A glutamate juts from a helix of the target, a recombinase family protein from Bacillaceae, with nonpolar side chains and the edge of a β-strand nearby. The binder is a 71-residue miniprotein that meets this surface with two helices and an N-terminal loop. Nothing here was made or measured in a laboratory: all structures and binding effects are computed.

Target sequence: MLIGYMRPVEDDPNCIDQLESLTTYHCNVIYTEELSSHKNKTTLKKMLLNLNKHDKIVVEKFYTIADSLKKLKEILNIIREKDAYILFIKENIDTSNVMEEKFNEYVQHLINLQGDIISENTKIGIKTAKNQGKNTGRPKKSLRNIQKAIDMYISKQFSLIEIQNTTGISKSSLYRYLSNWEGKS

Starting binder: SNSTPPVMNPRDVATMIARLMKRAKDSMERTEPGSPQWLKDSRDFRQLDRILRRLARANGIDDAPFFAMVQ

What happens with R50→E + R54→K on the binder's second helix? R50 forms a salt bridge with target E20, while R54 grazes target E20, T23 and T24. The variant is predicted to bind more weakly. E50 brings like charges together, K54 finds no lasting partner, and binder I51 leaves target T23. Repulsion is a likely cause, though the mutations are not separated.

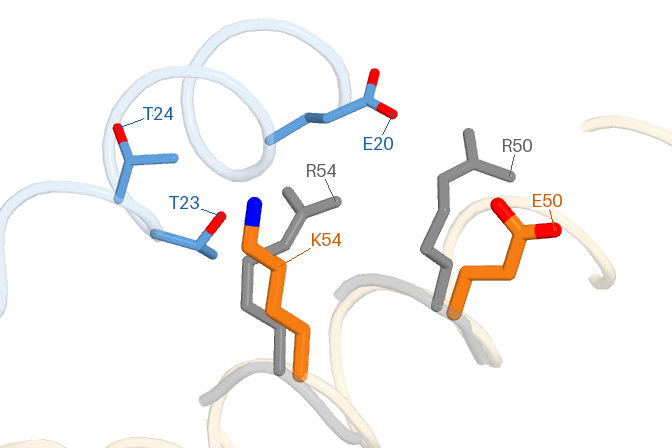
R50→E + R54→K near target E20, T23 and T24, with old side chains gray, new ones orange and target residues blue. The close-ups each come from a single predicted structure, whose polar contacts are dashed; some don't hold up in repeat predictions, and the text doesn't count them.

How does M8→K fare in the binder's loop? M8 makes a backbone hydrogen bond with target I30 and rests against T32. The calculation strongly disfavors the mutation. K8 only brushes target N28 and V29, and the loop's backbone bonds to the strand disappear. Although binder R54 gains a salt bridge to target E20, the lost strand pairing probably matters more.

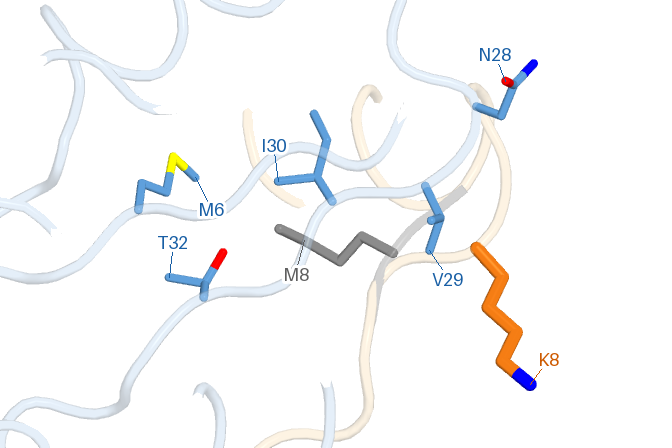
M8→K with target M6, N28, V29, I30 and T32.

What does P10→Y do on the binder's first helix? The proline lightly touches target C27 and N28. Predicted binding is essentially unchanged. The tyrosine settles on no partner, so its ring seems to add little, and binder I51 loses contact with target L19.

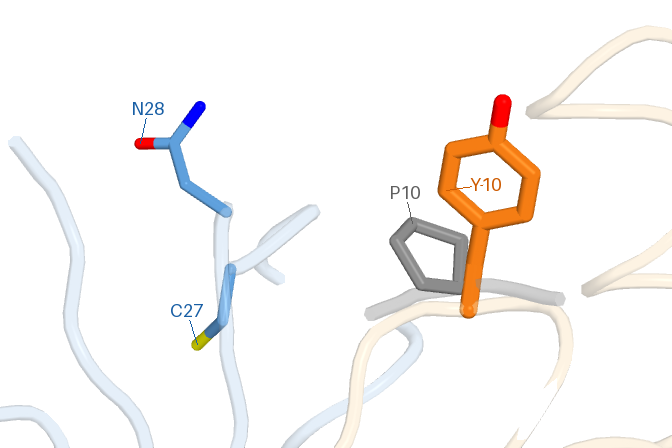
P10→Y beside target C27 and N28.

And P6→A, in the binder's loop? P6 makes a backbone hydrogen bond with target T32. This variant is predicted to bind more tightly and becomes the best design so far. A6 makes the same bond, so the contacts do not explain the gain; perhaps the loop fits the strand more easily without proline's ring.

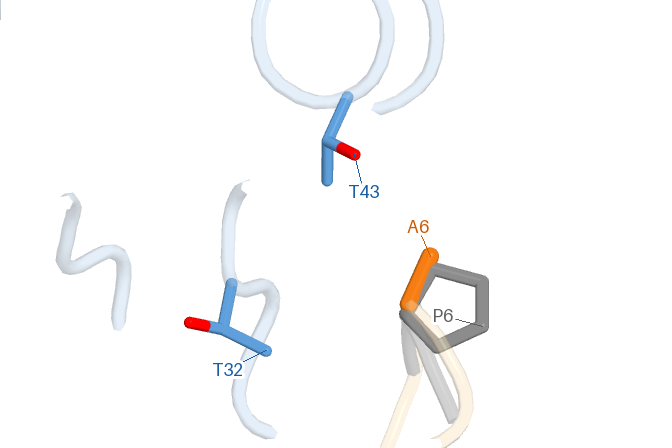
P6→A near target T32 and T43.

What follows from A6→V + M16→A? Binder A6 bonds to the backbone of target T32, and M16, on the first helix, lies against target M6 and L19. The pair is predicted to diminish binding. V6 keeps the bond and reaches target E34, but A16 is out of touch with the target. Lost nonpolar packing is plausibly responsible, though neither mutation is tried alone.

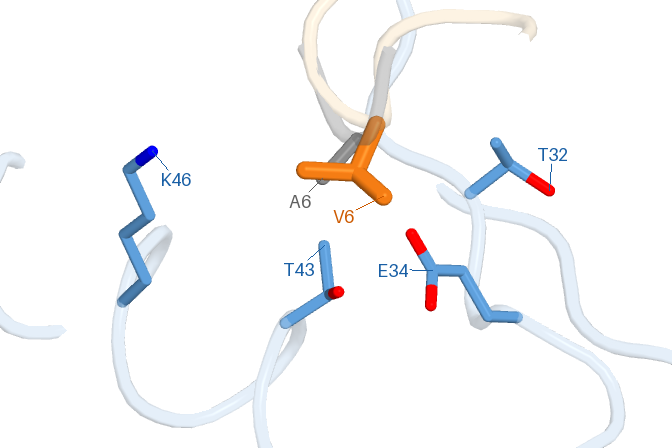
A6→V with target T32, E34, T43 and K46.

What about R50→A, at the binder arginine that pairs with target E20? The calculation disfavors it. Alanine cannot reach the target, which suggests that the salt bridge is worth having and that avoiding repulsion is not enough.

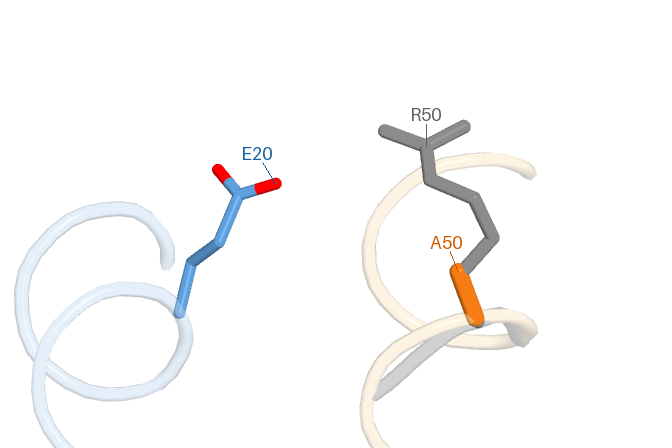
R50→A opposite target E20.

How does the binder's second helix take R54→M + A58→S? In the best design so far, R54 leans on and hydrogen-bonds to target T23, while A58 skims H26. Predicted binding holds about level, and the pair is not kept. M54 still covers T23 without the bond, and S58 remains marginal. Binder M8 gains contact with target I30, and binder V13 and I17 with target L19, while binder Q47 packs less against target E20. These shifts may cancel.

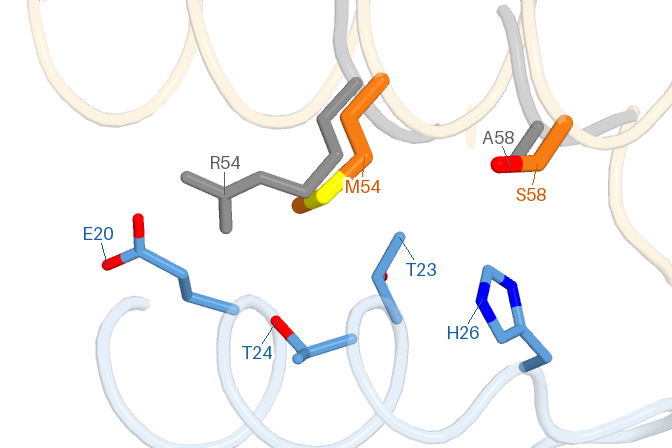
R54→M + A58→S with target E20, T23, T24 and H26.

What comes of P10→H, where the binder's proline grazes target C27 and N28? It is predicted to boost binding and is carried forward alongside A6. Histidine hydrogen-bonds to the backbone of C27, and binder M8 now lies against target I30. Its polar ring may suit this loop by reaching a partner that tyrosine missed.

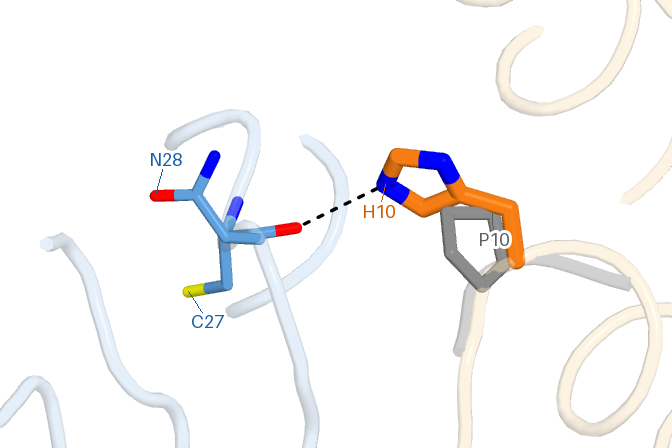
P10→H beside target C27 and N28.

What is the effect of Q47→F? This glutamine, on the binder's second helix, sits against target I16 and E20 and hydrogen-bonds to D17 and E20. The variant is heavily disfavored by the calculation, which cannot place it on the target reliably. Phenylalanine offers acidic groups no hydrogen bonds, a likely reason for the loss.

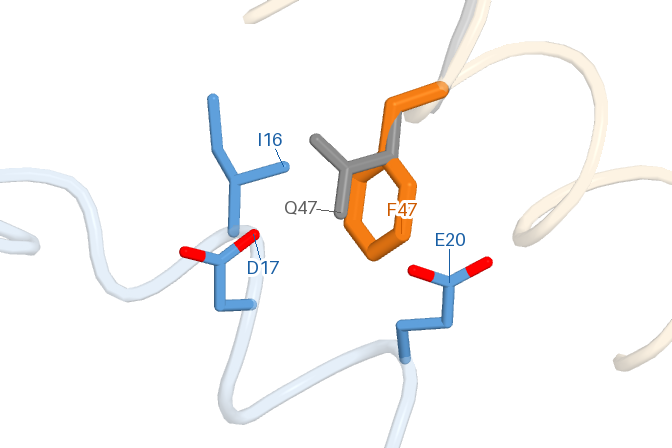
Q47→F laid onto the earlier design's pose, with target I16, D17 and E20.

And L48→F next door, where the binder's leucine rests on target I16? This variant is predicted to bind far more weakly, and its position on the target is uncertain. Both residues are nonpolar, so the trouble may be shape: a broad, rigid ring might not fit where leucine does.

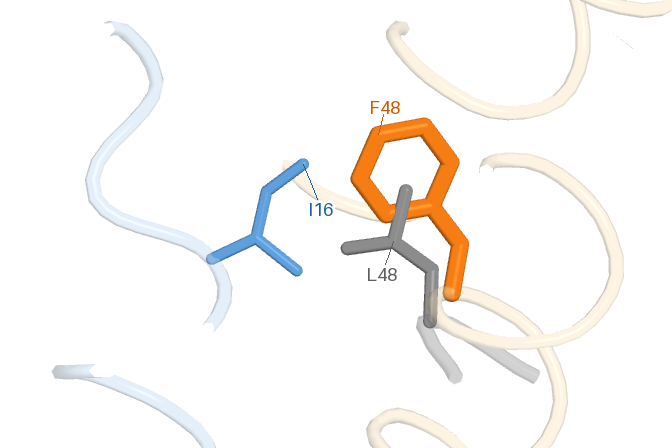
L48→F near target I16.

What does M16→Y bring? Binder M16 now nestles among target M6, L19 and L35. The calculation shows no clear preference, so methionine stays. Y16 retains L19 and hydrogen-bonds to the backbone of target N14, while binder M8 loses its side-chain contact with target I30. The new bond may offset the reduced packing.

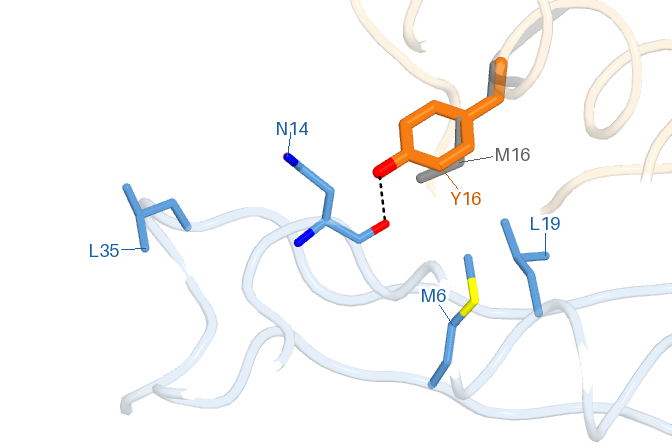
M16→Y with target M6, N14, L19 and L35.

How does R50→Q compare with the binder arginine and its salt bridge to target E20? The mutation is predicted to diminish binding. Glutamine, though polar, makes no persistent contact. Together with the alanine result, this suggests that the position needs arginine's positive charge, its reach, or both.

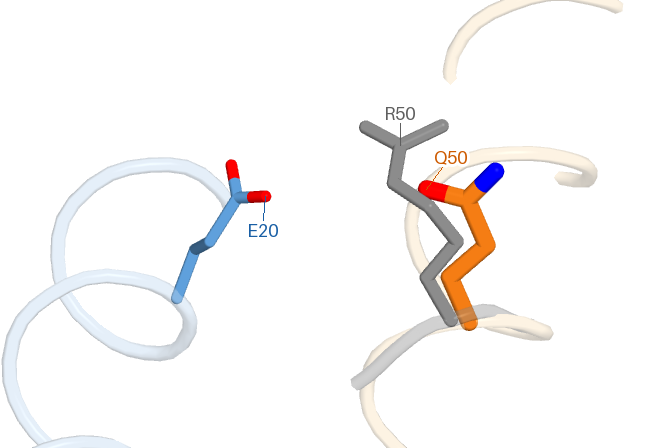
R50→Q opposite target E20.

What happens with M8→Y? Binder M8 bonds to the backbone of target I30 and lies across I30 and T32. The variant is predicted to bind much more weakly. Y8 preserves the bond and the T32 contact but no longer packs against I30, and binder M16 parts from target M6. Since lysine also fares badly, this spot seems to need a side chain both nonpolar and pliable.

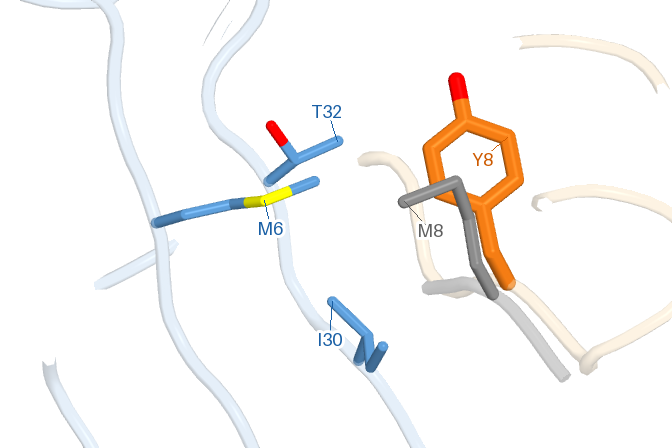
M8→Y with target M6, I30 and T32.

What about V13→T + A56→V? V13, on the binder's first helix, contacts target I30; A56, on the second, has no regular partner on the target. The calculation favors the pair, which joins A6 and H10 in the best design so far. T13 only skirts target L19, T23 and I30, V56 stays clear, and binder H10 loses its bond to target C27. The contacts do not account for the gain, and neither mutation can be credited alone.

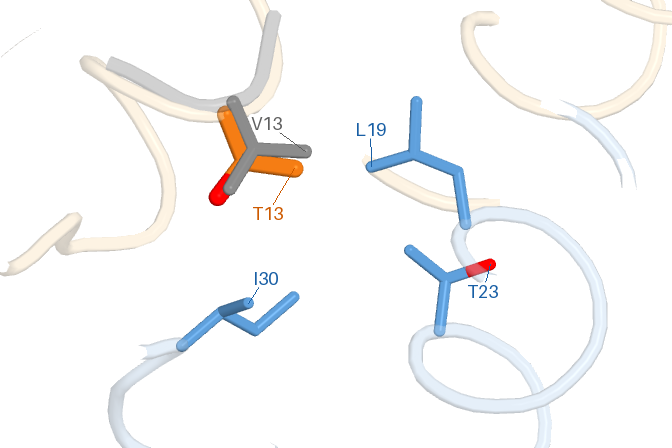
V13→T near target L19, T23 and I30.

Where does D44→I + L55→N lead? On the binder's second helix, D44 sits against target I16 and L55 brushes target T23. The pair is predicted to diminish binding sharply. Both new residues touch those partners only faintly, while binder M16 loses target L35 and binder I51 loses target L19. Either mutation might unsettle how the helices sit on the nonpolar patch.

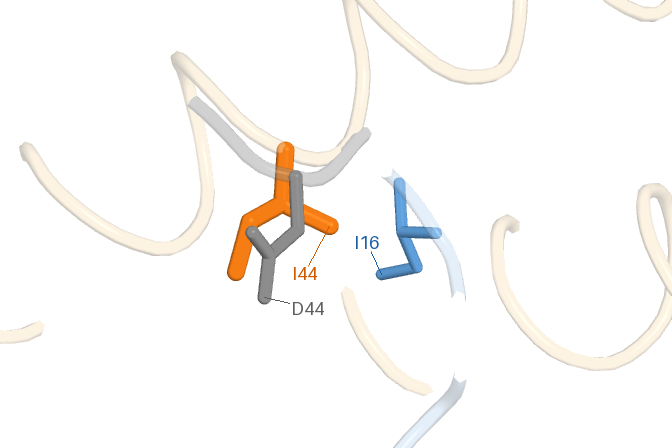
D44→I beside target I16.

What does R23→L do on the binder's first helix, where the arginine just reaches target N14? The variant is predicted to bind far more weakly. Leucine holds no contact with the target, and binder M16 slips from target L35. Such small changes hardly explain the loss; the arginine may support the binder's fold or complement this acidic region.

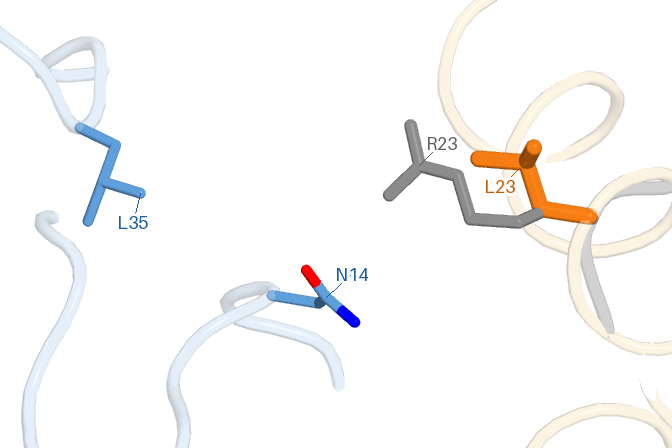
R23→L near target N14 and L35.

And A6→S, at the binder's backbone bond to target T32? Predicted binding is about the same, so alanine stays. S6 keeps the bond and touches target T43, and binder V7 meets target K46, apparently to little benefit. Either small residue seems to suit the position.

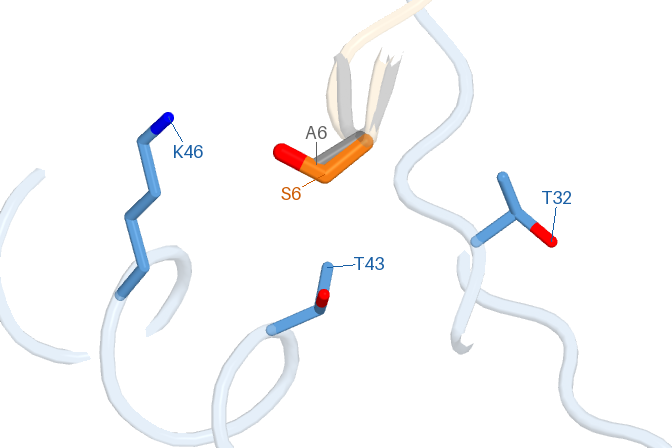
A6→S with target T32, T43 and K46.

The best design overall carries P6→A + P10→H + V13→T + A56→V. It is predicted to bind far more tightly than the starting binder, with a confidently modelled interface.

Final binder: SNSTPAVMNHRDTATMIARLMKRAKDSMERTEPGSPQWLKDSRDFRQLDRILRRLVRANGIDDAPFFAMVQ

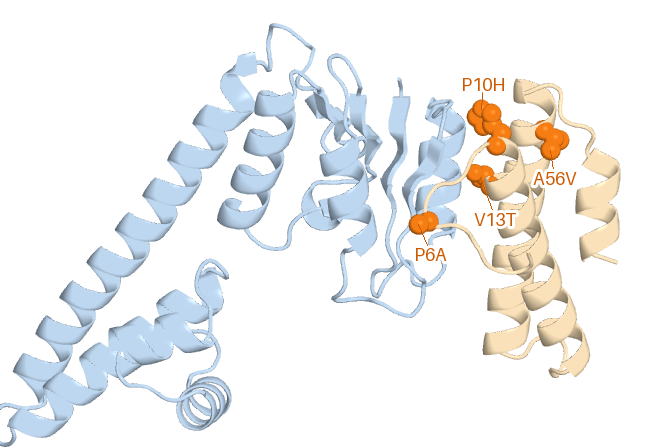
The final complex, with the target pale blue, the binder pale orange and side chains that differ from the start as orange spheres.

The predictions favor a binder loop that pairs backbone to backbone with target I30 and T32, with a small residue at position 6 and methionine at 8, while V7 rests on target Y31. Histidine suits position 10, beside target N28. The target's nonpolar patch of M6, I16, L19 and L35 is covered by binder M16, L48 and I51, and tyrosine is tolerated at 16. The acidic D17 and E20 call for hydrogen bonding from binder Q47 and positive charge from R50, with R54 also bridging to E20 in the final model.

The calculations favor keeping binder R23, the D44 and L55 pair, and the T13 and V56 pair, although their direct contacts are sparse. They argue against the aromatic rings tried at 8, 47 and 48, lysine at 8, and neutral or acidic replacements at 50.